Engineer: The target is the ATP-cone domain of the transcriptional repressor NrdR from Limosilactobacillus reuteri subsp. reuteri. The site is a mostly helical surface toward the domain's C-terminal end, and the binder is a 116-residue nanobody.

Target sequence: LLVIKKDGTRQEFSRQKILNGIVRSAEKRPVSMERLTKIADKVEKQIRSIGESEVSSQIIGKFVMNELKGVDEIAYIRFASVYRQFKDVDA

Starting nanobody: EVQLVESGGGQVETGGSLRLSCQASGSTDDIEFVAWFRQRPGKEREFVATIRVSDGSTTYGSSVKGRFTISRDNAKSTVYLQMNSLKPEDTAVYYCYALANGRGSWGQGTQVTVSS

Predicted starting complex, target first:
């Protein structure tokens, strides 16, 4: 499973990279590592259920934001502020 | 596209108050939330407060809760940050952020300086 980056390059899908981004957004928030790990697992399952060999990093970001929105408002807003900033420039 | 302009920054003594404004223009009907961030000297940009447009609910960072109040004037497409009981550690550049239709927009920032 490959991830298509904004610059057109491709990387192997990494659940750990997704988890790292989520943990960063939830820094100093009252959300357990167990819960953050479950978000990453759910996002991976959603991505793999698409059935494609390649997915865009934009779609991954959308899945993460949807899961964070129901978990911690501040973590959601922090993730959105970093992630969407680059997308607005190129979209 | 949404454009944001912050105003109301300045210098104030410890214990004082200041009111920041963030005026939005452009495609403002689709704004999901407006948030304030700040960047203190030598620090990363940090979350301060947010207001959700759909229901007016507010959320605050722990360092400002009880002292700062975010509010919105729908008629003027303006979001305010009322800052009370200011401390020197509140000195920062304050930025307004809005998410609309999946696109984020930042203002240019306004300086707040709290003197001892």
């Amino acid at each position: 499973l490959l991830v298509i980056k904004k610059d057109g390059t491709r990387q192997e899908f990494s659940r750990q990279k997704i988890l790292n981004g989520i943990v960063r957004s939830a820094e100093k928030r009252p959300v357990s590592m167990e819960r953050l790990t479950k978000i990453a697992d759910k996002v991976e399952k959603q991505i793999r259920s698409i059935g494609e060999s390649e997915v865009s990093s934009q779609i991954i970001g959308k899945f993460v934001m949807n899961e964070l929105k129901g978990v911690d408002e501040i973590a959601y807003i922090r993730f959105a502020s970093v992630y969407r900033q680059f997308k607005d420039v190129d979209a | 596209e949404v454009q944001l302009v912050e105003s109301g920054g300045g210098q104030v003594e410890t214990g004082g108050s200041l009111r920041l404004s963030c005026q939005a223009s452009g495609s403002t009907d689709d704004i999901e939330f407006v948030a304030w961030f700040r960047q203190r000297p030598g620090k990363e940009r940090e979350f301060v407060a947010t207001i959700r447009v759909s229901d007016g609910s507010t959320t605050y960072g722990s360092s400002v809760k009880g002292r700062f109040t975010i509010s919105r004037d729908n008629a003027k497409s303006t979001v305010y940050l009322q800052m009370n009981s200011l401390k020197p550690e509140d000195t920062a550049v304050y930025y307004c952020y809005a998410l609309a239709n999946g696109r984020g927009s930042w203002g240019q920032g306004t300086q707040v300086t709290v003197s001892s």

How do they meet?

Analyst: Every structure and binding effect here is computed rather than measured. Numbering runs sequentially along each chain, without an antibody scheme, and residues are the nanobody's unless I assign them to the target.

In CDR1, E32 pairs with target K69, and F33 rests on target Y76 and I77. In CDR2, R52 pairs with target E73, while T50 and T59 meet target I77 and I74, respectively. CDR3 reaches target A80, S81 and R84. Framework residues F37, F47 and W106 together cover target I74, I77, S81 and Q85. Each mutant is compared with the parent, the best design so far.

Engineer: Label G104->E as a gain, a loss or neutral for binding.

Analyst: A large predicted loss. G104, in CDR3, only grazes target R84. Glutamate might seem a good partner for that arginine, but the mutant has no reliable bound pose. The position may need glycine's small size or backbone freedom.

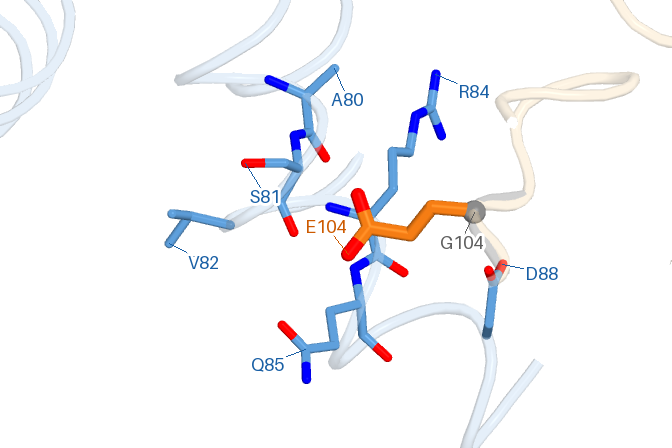
G104->E laid onto the parent's pose near target S81, R84 and Q85, with the old side chain gray, the new one orange and target residues blue. Throughout, dashed lines are the polar contacts of just the one model drawn; the discussion ignores those that don't recur across predictions.

Engineer: What's the effect of T59->P?

Analyst: Negative, as predicted. T59 in CDR2 rests against target I74, and with proline the docking becomes uncertain. Proline restricts the backbone and lacks an amide hydrogen, which may distort this stretch.

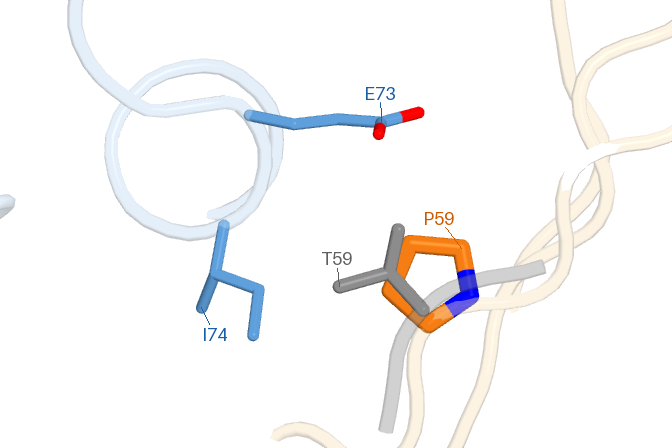
T59->P with target E73 and I74.

Engineer: How is binding affected by F33->R + G104->L?

Analyst: Very negatively, in the prediction. F33 covers target Y76 and I77, and G104 skims target R84, but the mutant cannot be placed with confidence. Charge on a hydrophobic patch could be responsible, as could bulk at 104.

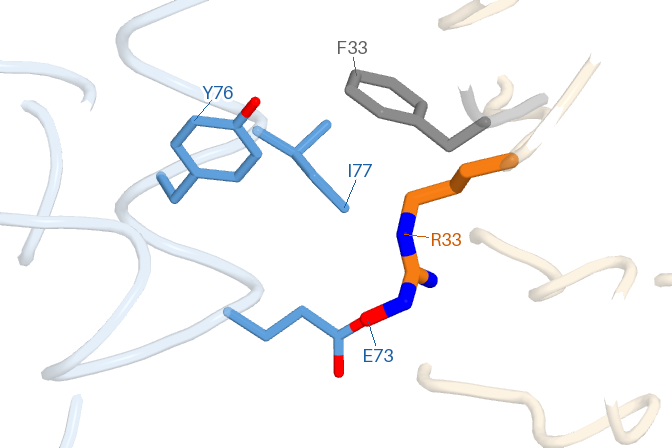
F33->R with target E73, Y76 and I77.

Engineer: Suppose G104->Y goes in. What happens to binding?

Analyst: Predicted binding drops sharply. Where glycine brushes target R84, tyrosine leaves no dependable pose. Since acidic and aromatic replacements each do badly alone, I infer a problem of space or backbone shape more than charge.

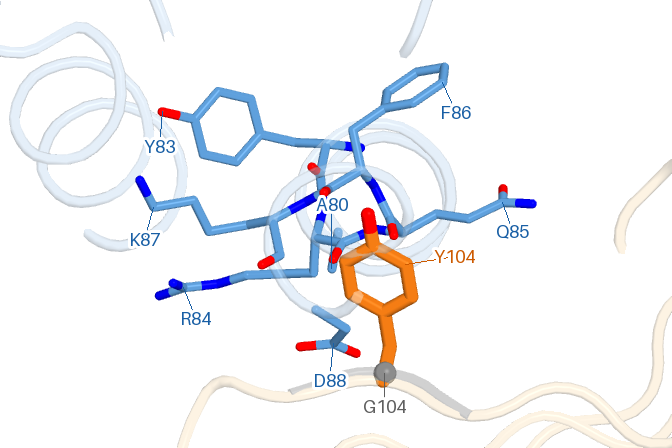
G104->Y laid onto the parent's pose, with target Y83, R84, Q85 and F86.

Engineer: Is T59->I + Y97->D a gain, a loss or neutral?

Analyst: A large computed loss. T59 contacts target I74, while Y97 in CDR3 hydrogen-bonds to the backbone of target A80 and leans on target S81. No convincing complex emerges for the mutant. Aspartate probably cannot match tyrosine's reach or packing, though neither swap is isolated.

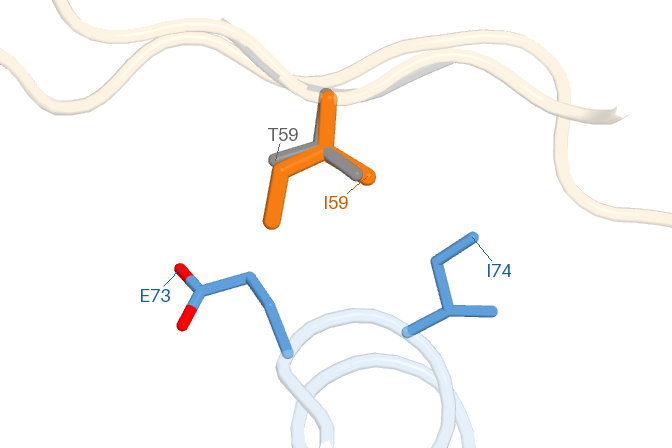
T59->I laid onto the parent's pose, with target E73 and I74.

Engineer: Briefly, what's the effect of F33->D + T50->Y?

Analyst: Strongly negative, by prediction. F33 and T50 both lie against target I77, and F33 also meets target Y76. The mutant's placement is unresolved. Aspartate removes a broad nonpolar face, and tyrosine may crowd the same patch.

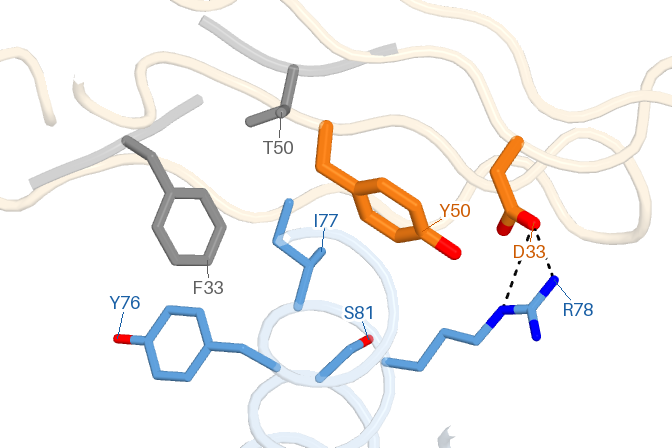
F33->D + T50->Y with target Y76, I77, R78 and S81.

Engineer: How does binding respond to E32->R + Y97->Q?

Analyst: It is expected to suffer badly. E32 forms a salt bridge with target K69 and a hydrogen bond with target Y76, while Y97 holds target A80 and S81. The mutant has no trustworthy pose. Arginine could repel the lysine, and glutamine lacks tyrosine's ring, so either may contribute.

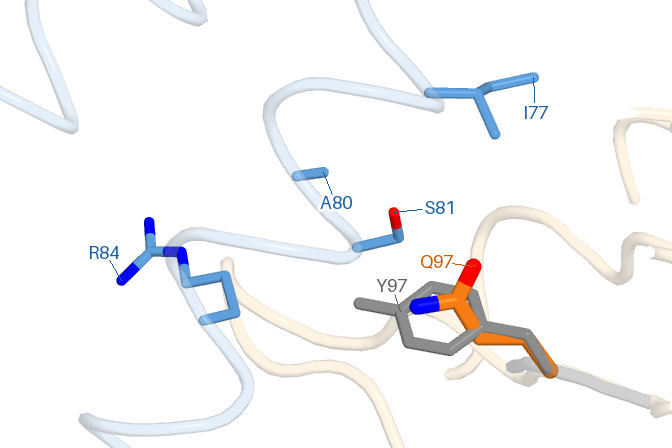
Y97->Q laid onto the parent's pose, with target I77, A80, S81 and R84.

Engineer: What happens with S105->R?

Analyst: Modelled binding falls steeply. S105 in CDR3 has no lasting contact with the target, yet arginine there leaves the docking uncertain. The contacts don't explain this result.

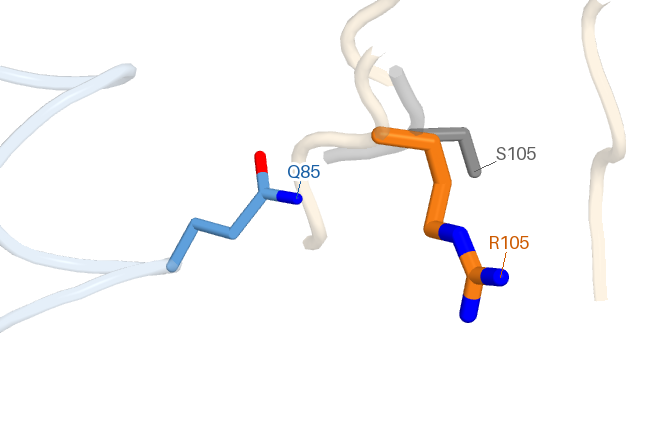
S105->R with target Q85.

Engineer: Gain, loss or neutral for E32->M?

Analyst: A large predicted loss. Methionine cannot reproduce glutamate's salt bridge to target K69 and is a poor hydrogen-bond partner for target Y76, and no reliable pose remains. This lone swap suggests that those polar contacts matter.

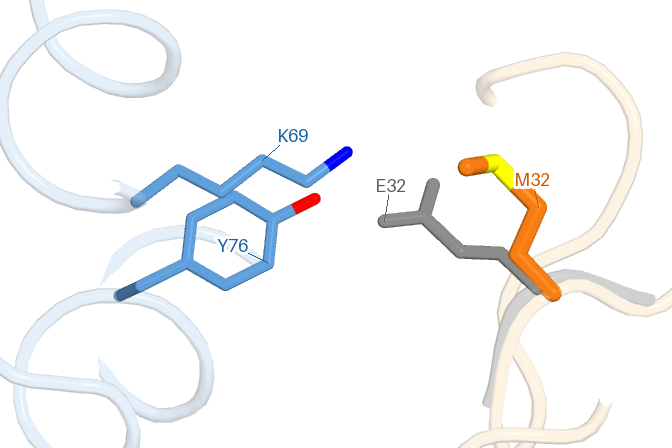
E32->M laid onto the parent's pose, with target K69 and Y76.

Engineer: What does G102->N + R103->A do for binding?

Analyst: Positive, in the prediction. In CDR3, G102's backbone hydrogen bond to target R84 gives way to glancing contacts between N102 and target K62 and R84. R103 has no steady partner, whereas A103 just reaches target R84. Removing a positive charge near that arginine may help, but the swaps can't be credited separately. Both carry forward into the new parent.

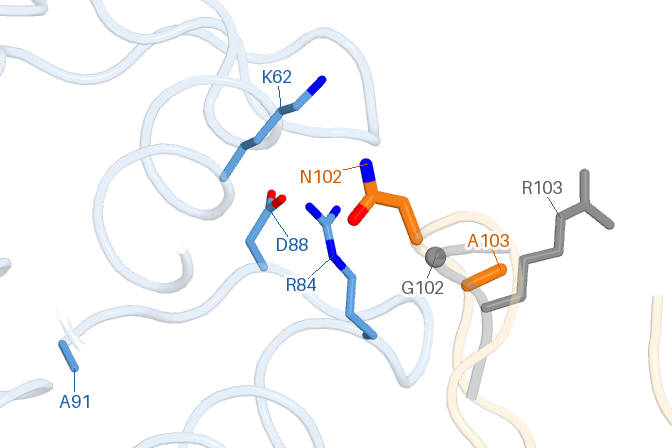
G102->N + R103->A with target K62, R84, D88 and A91.

Engineer: How is binding affected by Y97->S + A103->W?

Analyst: Very negatively, as computed. The parent's Y97 bonds to target A80 and rests on target A80 and S81, while A103 grazes target R84. The mutant finds no convincing fit. Serine may leave a gap, and tryptophan may be too bulky.

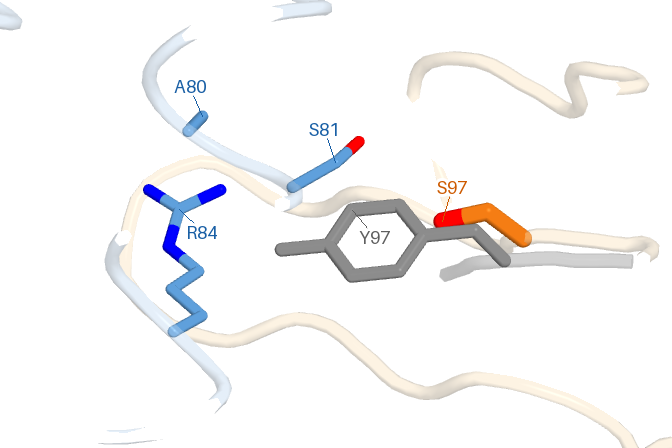
Y97->S with target A80, S81 and R84.

Engineer: Say T50->S is introduced. What happens?

Analyst: Predicted binding stays about the same. Threonine sits against target I77, while serine, a methyl group smaller, hardly reaches it. That packing seems dispensable here, but the parent keeps T50.

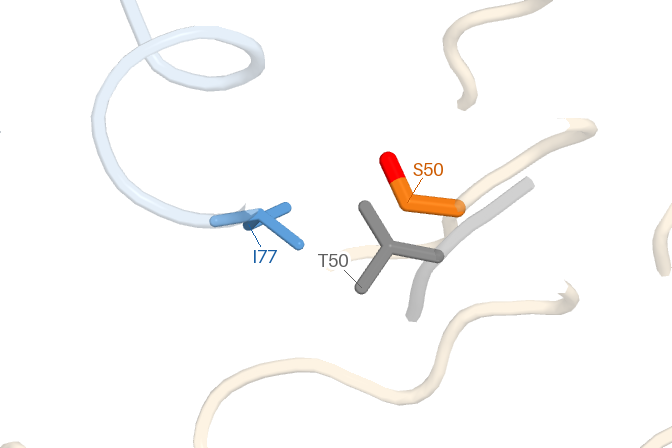
T50->S with target I77.

Engineer: How would you label Y97->R + N102->L?

Analyst: A predicted loss. R97 keeps the hydrogen bond to target A80's backbone and adds one to target S81, but no longer packs against target A80. L102 trades asparagine's light contacts for packing on target M65, N66 and Y76.

The pose shifts, bringing F33 against target E73, F37 against target V82 and L99 against target I77, while E32 loses its hydrogen bond to target Y76. The added contacts apparently don't make up for disturbing the original fit.

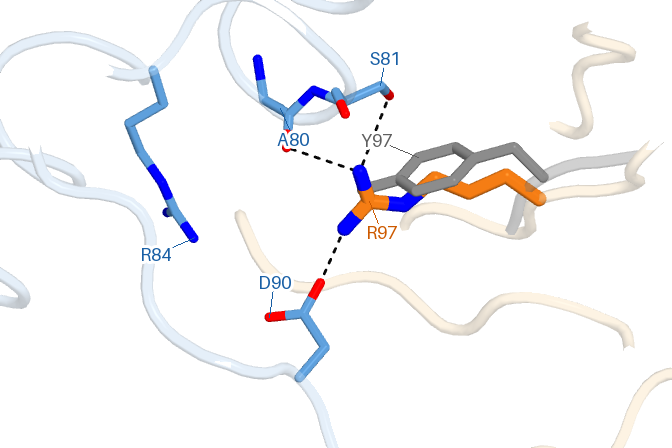
Y97->R with target A80, S81, R84 and D90.

Engineer: What's the effect of D55->S + N101->G, in short?

Analyst: Positive, as modelled. Neither position 55 in CDR2 nor 101 in CDR3 has a steady target contact before or after. R52 now sits near target K69, a like-charge pairing that is ordinarily unfavorable, so the contacts don't account for the gain. Both swaps join the parent.

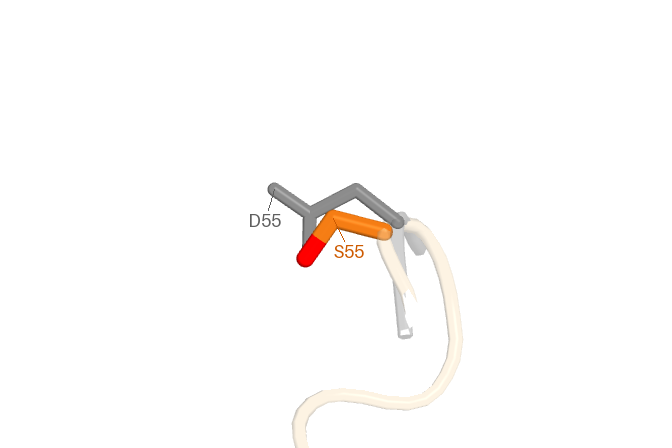
D55->S, with no target residue close enough to be drawn.

Engineer: How does binding fare with T59->M + G104->Y?

Analyst: Much worse, by prediction. T59 meets target I74, and in this parent G104 makes a backbone-to-backbone hydrogen bond with target R84. The mutant can't be docked reliably. So close an approach fits the idea that 104 needs glycine, though methionine may contribute too.

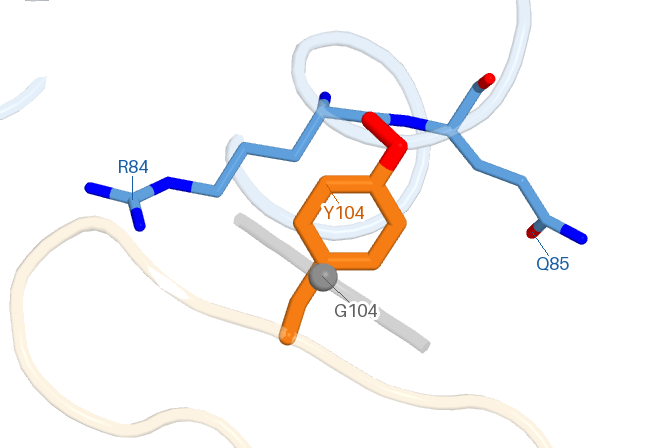
G104->Y with target R84 and Q85.

Engineer: What happens if T50->S goes into the current parent?

Analyst: Predicted binding increases. Threonine's packing on target I77 becomes a light touch from serine on target E73 and I77. Meanwhile, R52 settles against target K69 and T59 against target E73. The smaller residue may let CDR2 seat more closely. Since the same swap is neutral in the earlier parent, its benefit seems to depend on the surrounding sequence. S50 is carried forward.

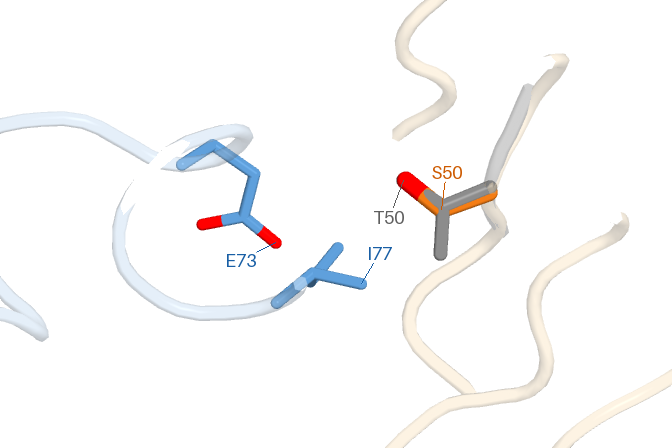
T50->S with target E73 and I77.

Engineer: Is T59->K + Y97->F a gain, a loss or neutral?

Analyst: A large computed loss. T59 lies against target E73 and I74, and Y97 against target A80 and S81, but the mutant has no dependable pose. Phenylalanine lacks the hydroxyl for bonding to target A80's backbone, and lysine may fit poorly despite the nearby glutamate. Either could be responsible.

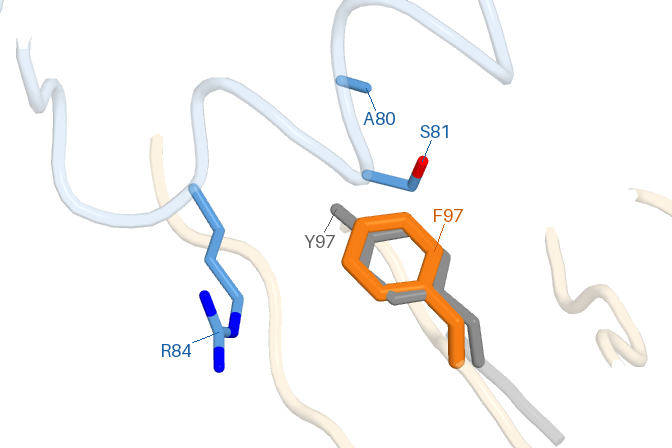
Y97->F with target A80, S81 and R84.

Engineer: And the effect of Y97->S + L99->I, briefly?

Analyst: Strongly negative, in the prediction. S97 hydrogen-bonds to target S81 but gives up tyrosine's packing and its bond to target A80. Also in CDR3, L99 rests on target R84, whereas I99 meets target A80. The nanobody shifts, so F33 gains target E73 and F37 gains target R78, while R52 and T59 lose their packing on target K69 and E73, respectively. The CDR3 changes seem to unsettle CDR2 as well.

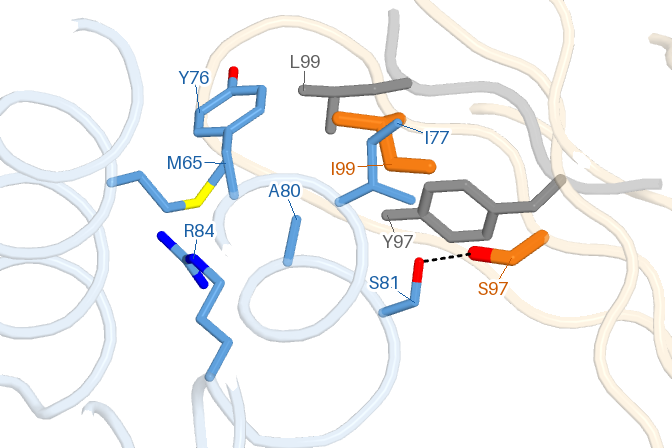
Y97->S + L99->I with target I77, A80, S81 and R84.

Engineer: Which design is best overall?

Analyst: The one carrying T50->S + D55->S + N101->G + G102->N + R103->A. Its predicted binding is far better than the starting nanobody's, with moderate confidence in the modelled interface.

Its sequence: EVQLVESGGGQVETGGSLRLSCQASGSTDDIEFVAWFRQRPGKEREFVASIRVSSGSTTYGSSVKGRFTISRDNAKSTVYLQMNSLKPEDTAVYYCYALAGNAGSWGQGTQVTVSS

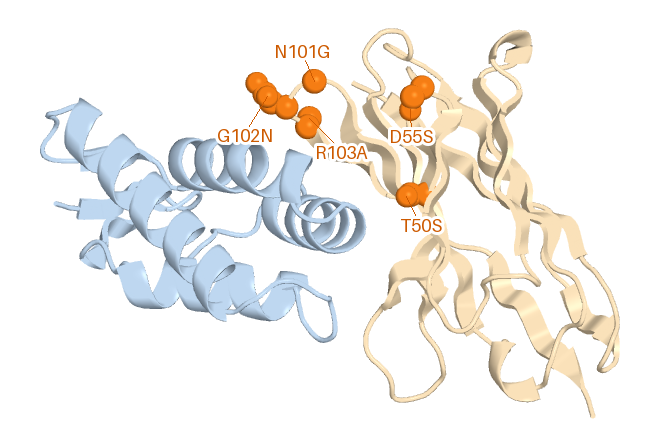
The whole final complex, with the target pale blue, the binder pale orange and side chains that differ from the start as orange spheres.

Engineer: So what does this target want from a binder?

Analyst: The predictions favor aromatic cover over its helical surface, flanked by complementary charges. F33, F37 and F47 surround target I77, and W106 meets target S81 and Q85. Acidic E32 engages target K69 and Y76, and basic R52 pairs with target E73. Threonine at 59 fits against target E73 and I74, tyrosine at 97 offers target A80 both a ring and a hydroxyl, and leucine at 99 lies on target R84. Support for F37, F47, R52 and W106 comes from contacts alone, and F33, Y97 and L99 change only in paired swaps.

Around that core, the predictions favor mostly small residues: glycine at 104, N102 together with A103, S55 together with G101, and serine at 50 once those are present. They disfavor larger residues at 104, losing the acid at 32, proline at 59 and arginine at 105, as well as combinations that replace F33 or Y97, even when a shifted pose offers new contacts.